# Mutating a minibinder against a CopG domain protein

The target is a ribbon-helix-helix CopG domain-containing protein from Natrialbaceae, possibly just one domain of it: MGRMDHDPSSRVSFGCPDDLLETLDEIADREDMNRSEKLRELVQKEVEAKGDLDAPQPVLPNDERLAEAYRILHERASARHKDKRRVKLEMAKNKLYDNTTPKSAVLDEIIKPLESEGYVSVWAGNQHVWVIVPPMRYTDGEDTVEPGEKAVA

The starting design is a 90-residue helical minibinder: SEFLATLTPEERLHFDLMVNPDDEAIDRFIESIGDNPEGTEVHAAFASARREALGAERRWRLFQASPEEKEAFFEEVLAIVRRKRREAAQ

Structure prediction before any mutation:
Amino acid sequence: MGRMDHDPSSRVSFGCPDDLLETLDEIADREDMNRSEKLRELVQKEVEAKGDLDAPQPVLPNDERLAEAYRILHERASARHKDKRRVKLEMAKNKLYDNTTPKSAVLDEIIKPLESEGYVSVWAGNQHVWVIVPPMRYTDGEDTVEPGEKAVA
Amino acid sequence: SEFLATLTPEERLHFDLMVNPDDEAIDRFIESIGDNPEGTEVHAAFASARREALGAERRWRLFQASPEEKEAFFEEVLAIVRRKRREAAQ
């Protein structure tokens, strides 16, 4: 049986320095991704960051720190074929910590507020704590649904 | 048990998630959500009921609660969901 990376799509091919690809592969491996998954995550991030501003806008937390964290979690959860729509809590901490938010603070300062506002759902399974990241909602700029009213958690 | 036999598939999923979530229950939750926003709305009643019954802080304390405490919480949530569904049907 062949491997299924995603739905039917265009194939992309390009030349790339070996050193760059080797470093990319090391990064992907640390994040439990293969090369294709990591590249798809990067493409999705670029499109979301710089894509068409007239397109429907995502419904995000009002707090900018939470909004960025939610985008990061959604990008991770959307990029993988395995563990679709979920991110291990330890991976979420690895994606979200920085100079001002240590890993030990990610749960209380980011994940719990996101769940409280309805953007993610956290469940403690037998071997892992999972952050479930449902499909992102979009609006055409009008509005009516408050960010905290999503049916996620 | 006889209580579990009274639950619909949706109610049983939320029992499993709240009382003793294993990987199979989490897989079922994710499958029920699917790939579109409409999937998340199937869980709105339980999400709203959990918020009404506990609020955010008490919910997190229940992650360390006994199985009996978790079952009691689920029964509170279920009662709210069933009450609101009866009221909406009138």

The site centers on the target's strands carrying Val122, Trp123 and Ile132. Flanking them are the basic Lys84, Arg85 and Arg86, a loop with Pro134 and Pro135, and a helix bearing Glu115. All structures and binding effects here are computed, not measured, and may be mistaken.

Every mutation is in the binder, and each mutant is compared with its parent, the best design so far.

## Leu17Tyr/Ile26Ala/Arg50Gln

Predicted affinity after Leu17Tyr/Ile26Ala/Arg50Gln is sharply reduced. All three original side chains rest against the target's Trp123, and the mutant has no reliable docking position. Reshaping so much of that ring's surroundings probably spoils the fit. The starting design stays.

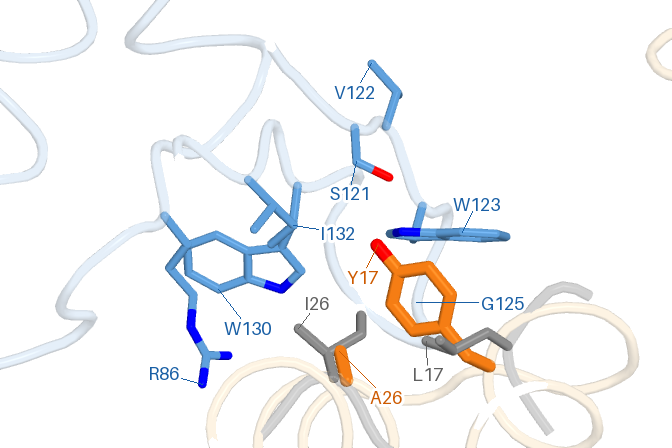
Leu17Tyr/Ile26Ala overlaid on the parent's pose near Trp123 and Ile132, with old side chains gray, new ones orange and target residues blue. These views use one predicted model apiece and draw its polar contacts as dashes; some don't hold up in repeat predictions, and the text doesn't count them.

## Gly34Ala/Asn36Ser

Gly34Ala/Asn36Ser is expected to strengthen the complex, and becomes the parent. Neither new residue holds a steady target contact, so the benefit may be indirect: alanine suits a helix better than glycine. Elsewhere, binder Asp23 gains hydrogen bonds to target Asn126, while binder Asp35 and Glu41 lose their salt bridges.

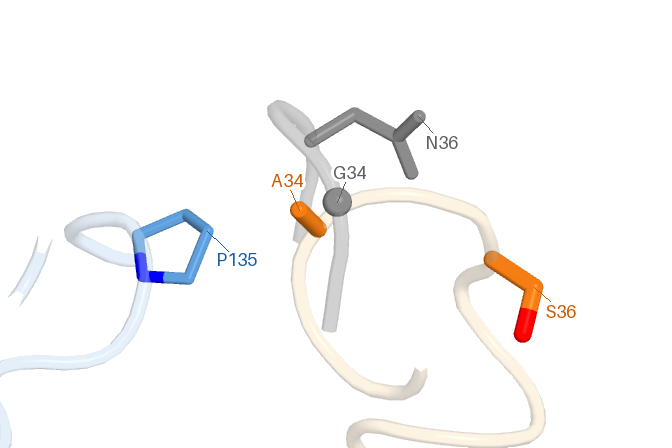
Gly34Ala/Asn36Ser beside target Pro135.

## Asp23Thr/Glu41Gln

With Asp23Thr/Glu41Gln, modelled binding weakens greatly. No dependable pose emerges. Glu41 has no lasting target contact in the parent, so suspicion falls on losing Asp23's hydrogen bonds to target Asn126.

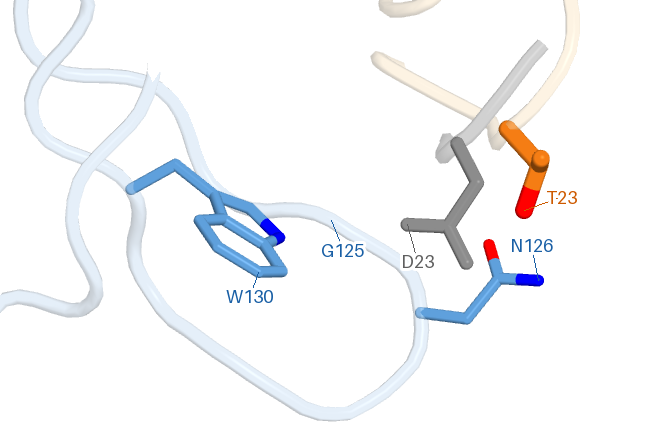
Asp23Thr overlaid on the parent's pose near target Gly125, Asn126 and Trp130.

## Leu17Met/Pro21Gln/Ile33Ala

Compared with the parent, Leu17Met/Pro21Gln/Ile33Ala shows a large loss of predicted affinity. Met17 still meets target Trp123, and Gln21 adds hydrogen bonds to the target's Gly125 and Asn126. But Ala33 loses isoleucine's contact with target Pro134, the binder shifts, and its Asp23 loosens from Asn126. New hydrogen bonds need not make up for disturbed packing.

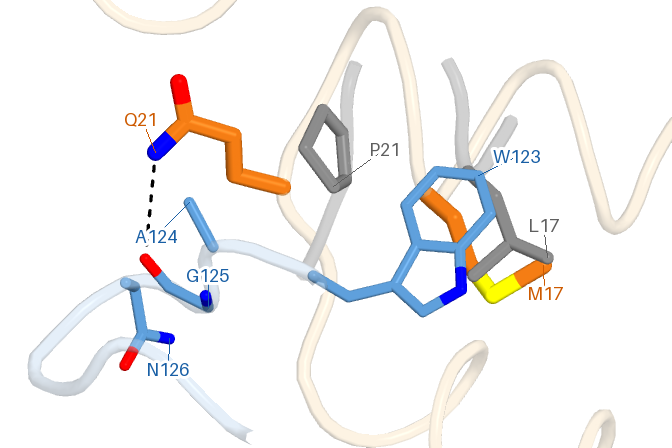
Pro21Gln and Leu17Met along target residues Trp123 to Asn126.

## Phe63Leu/Ala88Ser

Computed affinity after Phe63Leu/Ala88Ser falls steeply. Phe63 lies across the target's Val122, Trp123 and Ala124, a patch the smaller leucine only grazes. Binder position 88 makes no steady contact either way. Binder Asp23 also loses hydrogen bonds to target Asn126, so the cause could be local or distant.

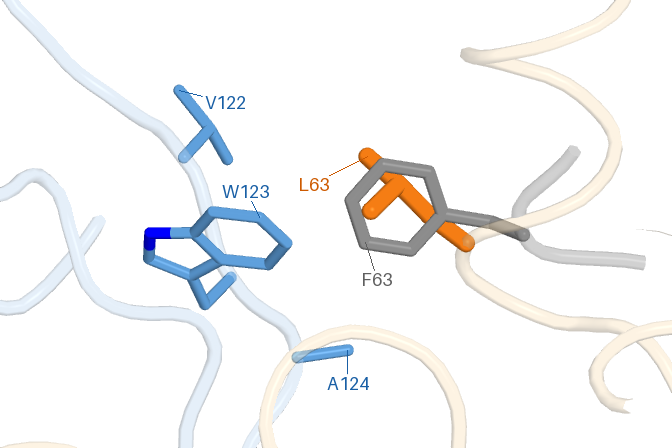
Phe63Leu beside target Val122, Trp123 and Ala124.

## Asp23Asn/Asp27Val/Arg59Lys

Asp23Asn/Asp27Val/Arg59Lys is expected to weaken the complex severely. It cannot be placed reliably on the target. Asp23 loses its charge, Val27 cannot form the salt bridge to target Arg86, and lysine may not reach both target Glu115 and the Val122 backbone as Arg59 does. Any of these could matter.

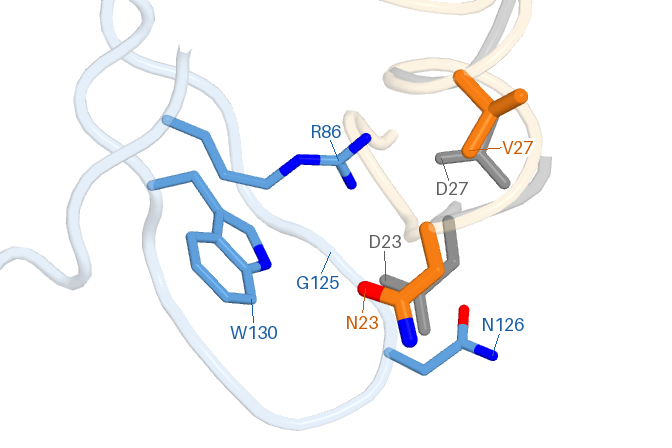
Asp23Asn/Asp27Val overlaid on the parent's pose near target Arg86, Asn126 and Trp130.

## Asp27Gln/Ile30Ala

With Asp27Gln/Ile30Ala, predicted binding improves, and this mutant becomes the parent. Gln27 replaces the salt bridge to target Arg86 with a hydrogen bond and packing. Ala30 still touches the target's Arg85 and Arg86 but gives up Ile132. Less bulk may let the helix settle differently, since binder Asp23 now makes a backbone hydrogen bond to Arg86.

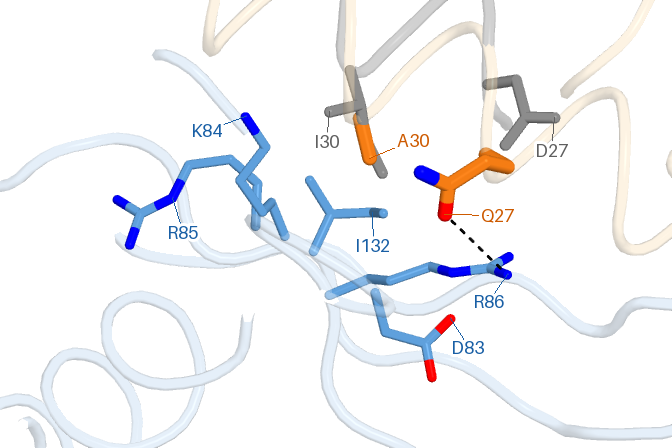
Asp27Gln/Ile30Ala with target Arg85, Arg86 and Ile132.

## Met18Arg/Asp22Glu

Against the parent, Met18Arg/Asp22Glu shows a large drop in modelled affinity. Its placement is uncertain. Met18 had leaned on target Trp123, and Asp22 on target Asn126. A new charge beside the ring or a longer side chain at the loop could be responsible.

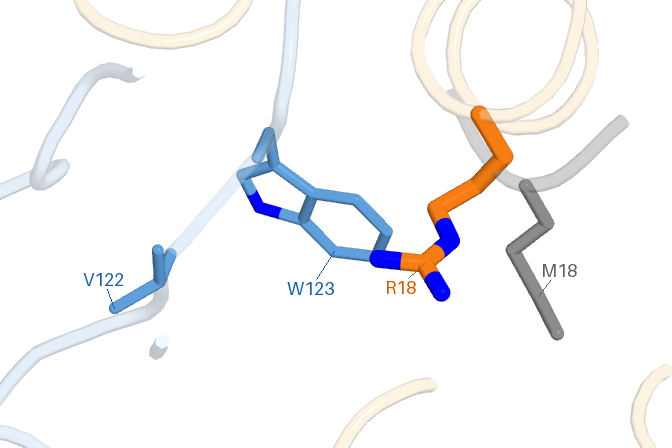
Met18Arg overlaid on the parent's pose near target Val122 and Trp123.

## Pro21Thr/Asp23Glu

Predicted affinity after Pro21Thr/Asp23Glu is far lower. No trustworthy pose remains. In the parent, Pro21 only brushes the target, while Asp23 hydrogen-bonds to the target's Trp130 and the backbone of Gln127 and His128. Lengthening the acid might upset this network, or losing proline's rigidity might loosen the binder loop leading into it.

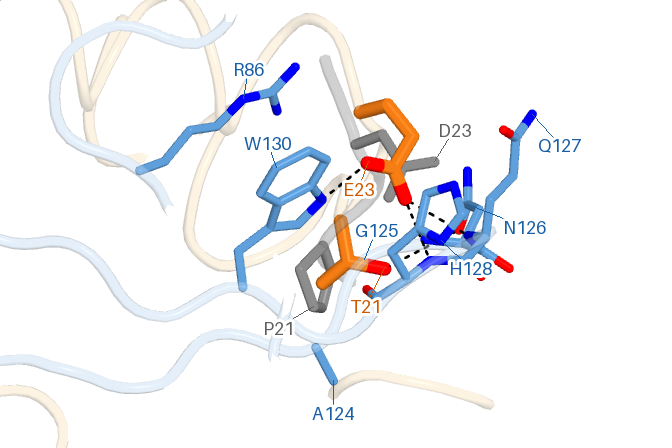
Pro21Thr/Asp23Glu near target Asn126, Gln127, His128 and Trp130.

## Arg59Asp/Phe63Leu

Arg59Asp/Phe63Leu is expected to weaken the complex. Arg59's salt bridge to target Glu115 gives way to two negative charges close together, a plausible penalty. Leu63 also lacks phenylalanine's contacts with the target's Val122 and Trp123.

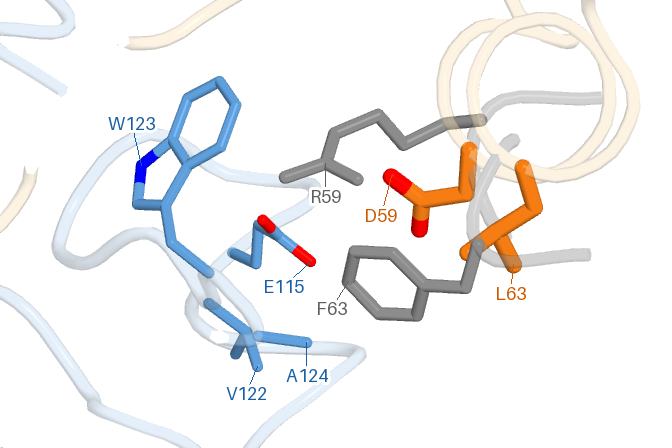
Arg59Asp/Phe63Leu near target Glu115, Val122 and Trp123.

## Gln27Asp/His43Leu

With Gln27Asp/His43Leu, computed binding weakens markedly. Asp27 restores the salt bridge to target Arg86, but Leu43 loses histidine's contact with target Val152, and binder Arg59 slips off target Trp123. A recovered salt bridge is evidently not enough here.

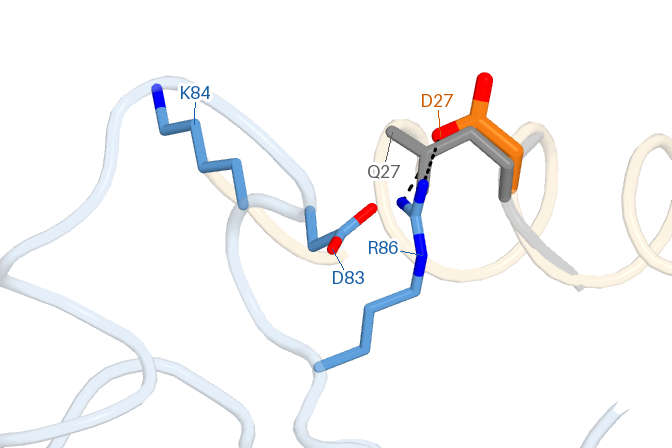
Gln27Asp beside target Asp83, Lys84 and Arg86.

## Asp35Asn/Pro37Glu/Phe63Leu

Relative to the parent, Asp35Asn/Pro37Glu/Phe63Leu shows a gain in predicted affinity, and takes its place. None of the new residues keeps a steady target contact, so the gain has no direct explanation. Elsewhere, binder Ile33 reaches target Pro135 and binder Arg58 hydrogen-bonds to the backbone of target Glu115, though other contacts lapse. Phe63 proves dispensable in this background, so Leu63 need not have caused the earlier losses.

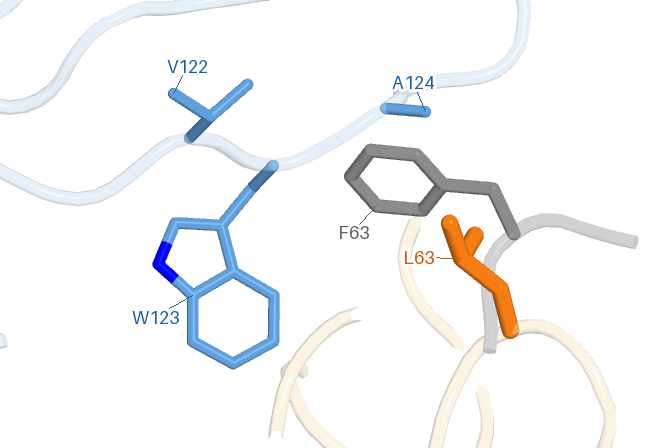
Phe63Leu with target Val122, Trp123 and Ala124.

## Asp23Glu/Gln27Tyr

Modelled affinity after Asp23Glu/Gln27Tyr is essentially unchanged, so the parent stays. Glu23 preserves the hydrogen bonds to the target's Asn126, Gln127, His128 and Trp130, and Tyr27 lies against target Arg86 as glutamine does. The longer acid can fit, which makes Pro21Thr the likelier culprit in Pro21Thr/Asp23Glu, although the backgrounds differ.

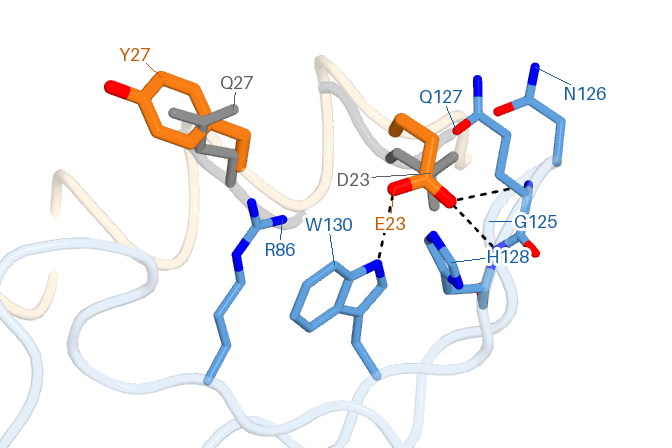
Asp23Glu/Gln27Tyr with target Arg86, Gln127, His128 and Trp130.

## Asp23Phe/Ile26Val/Arg59Met

Asp23Phe/Ile26Val/Arg59Met is expected to weaken the complex drastically. It has no convincing docked position. Phenylalanine cannot make Asp23's side-chain hydrogen bonds, valine offers less bulk to the target's Trp123, Trp130 and Ile132, and methionine cannot form a salt bridge with target Glu115. Their effects cannot be separated.

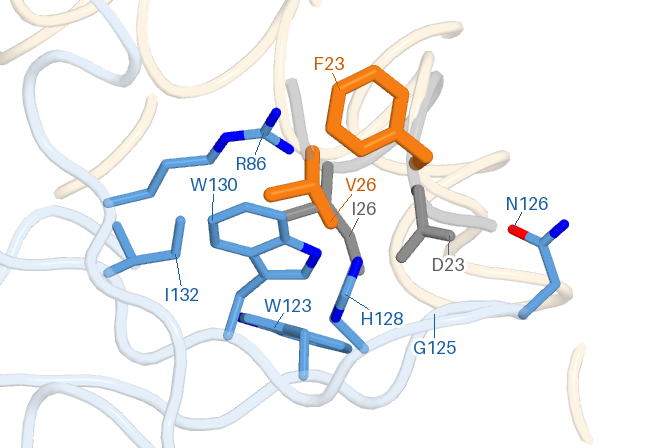
Asp23Phe/Ile26Val overlaid on the parent's pose near target Trp123, Asn126, Trp130 and Ile132.

## Met18Gln/Phe29Tyr/Ala56Pro

With Met18Gln/Phe29Tyr/Ala56Pro, predicted binding weakens substantially. Position 18 only skims target Trp123 either way. Tyr29 keeps the contact with target Ile132 but loses Ala153, and the binder shifts, its Ile33 leaving target Pro135. The added hydroxyl may fit poorly, or Pro56 may reshape a binder loop without touching the target.

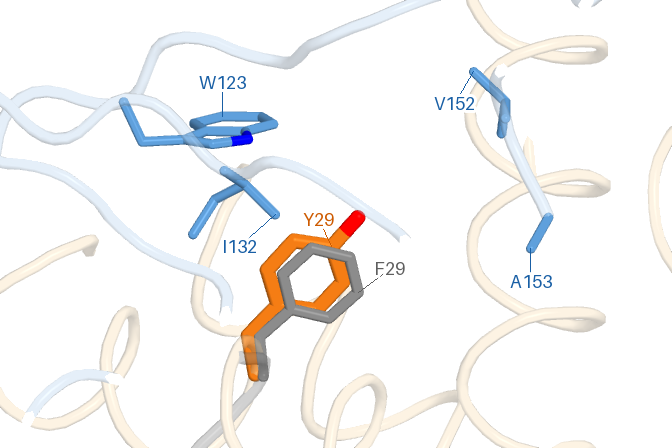
Phe29Tyr near target Trp123, Ile132, Val152 and Ala153.

## Met18Gln/Phe73Ala

Compared with the parent, Met18Gln/Phe73Ala shows a large loss of computed affinity. Neither position engages the target much, yet contacts rearrange: binder Trp60 gains packing, while binder Ala30 and Ile33 lose some. Removing Phe73's ring might disturb the binder's fold, though Met18Gln, shared with the previous mutant, is also suspect.

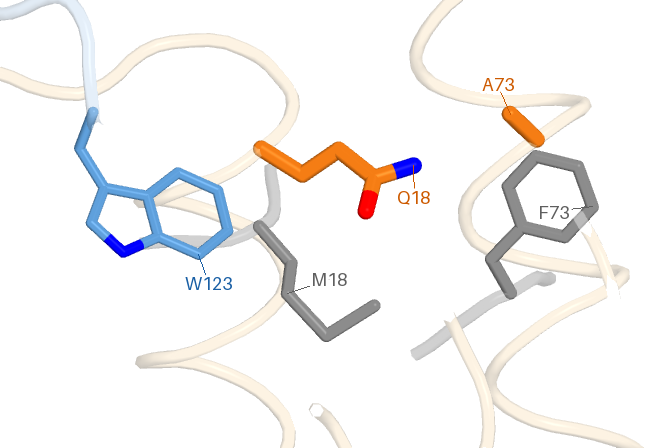
Met18Gln/Phe73Ala, with target Trp123.

## Thr40Leu/Ala44Glu

Predicted affinity after Thr40Leu/Ala44Glu is reduced. Leu40 gains contact with target Pro135 just as binder Ile33 loses it, suggesting a swap with little net benefit. Glu44 gives up alanine's contact with target Val152, a nonpolar partner poorly suited to a charge.

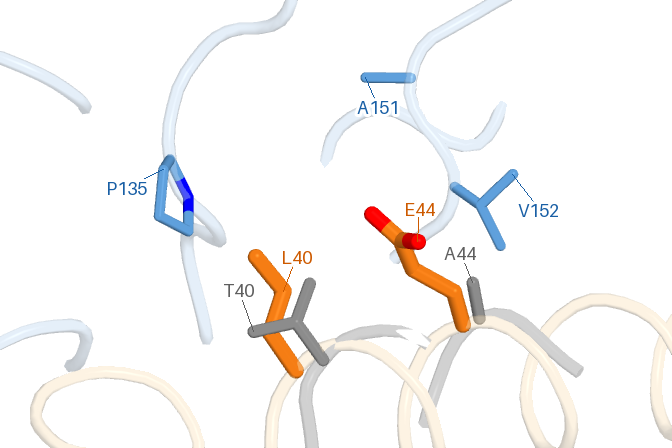
Thr40Leu/Ala44Glu near target Pro135, Ala151 and Val152.

## His43Leu/Ala47Pro

His43Leu/Ala47Pro is expected to weaken the complex greatly. No reliable pose is found. Ala47 sits in a helix against the target's Val152 and Ala153, where proline would likely distort the backbone. His43 only grazes those residues, but His43Leu has now appeared in two losing mutants and may contribute.

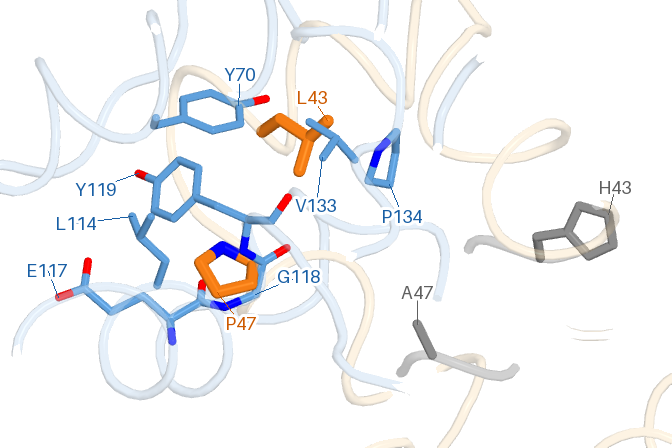
His43Leu/Ala47Pro overlaid on the parent's pose near target Glu117, Gly118 and Pro134.

## What the target wants

The best design combines Gly34Ala/Asn36Ser, Asp27Gln/Ile30Ala and Asp35Asn/Pro37Glu/Phe63Leu. It has a confidently modelled interface and is predicted to bind far better than the start.

Its sequence is: SEFLATLTPEERLHFDLMVNPDDEAIQRFAESIANSEEGTEVHAAFASARREALGAERRWRLLQASPEEKEAFFEEVLAIVRRKRREAAQ

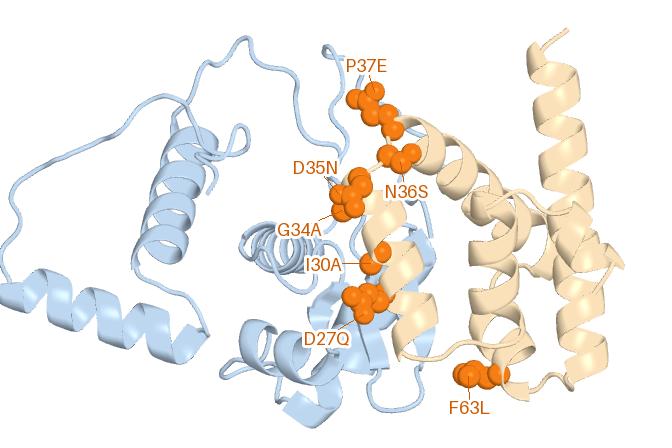
The final complex, target pale blue and binder pale orange, with side chains that differ from the start as orange spheres.

Because the mutations come in groups, the role of each position is an inference. The predictions favor an acid at binder position 23, aspartate or possibly glutamate, to hydrogen-bond with the target's Asn126 to His128 loop and Trp130. They favor nonpolar packing from binder Leu17 and Ile26 on target Trp123, supported by binder Arg50 and Leu62. Binder Phe29 covers target Ile132, and binder Ile33 covers target Pro134 and Pro135.

Small side chains appear to suit the remaining close contacts: binder Ala30 and Ala34 against the target's Lys84 to Arg86 stretch, and binder Ala44 and Ala47 against target Val152. Binder position 27 can pack against target Arg86 as neutral glutamine or tyrosine, while binder Arg59 is best kept opposite target Glu115.

The predictions argue against removing the acid at 23, shrinking Ile26 or Ile33, placing acids at 44 or 59, and putting proline at 47. They also suggest caution with binder Met18, Pro21, His43 and Phe73, which scarcely touch the target but are changed only in mutants that fare much worse.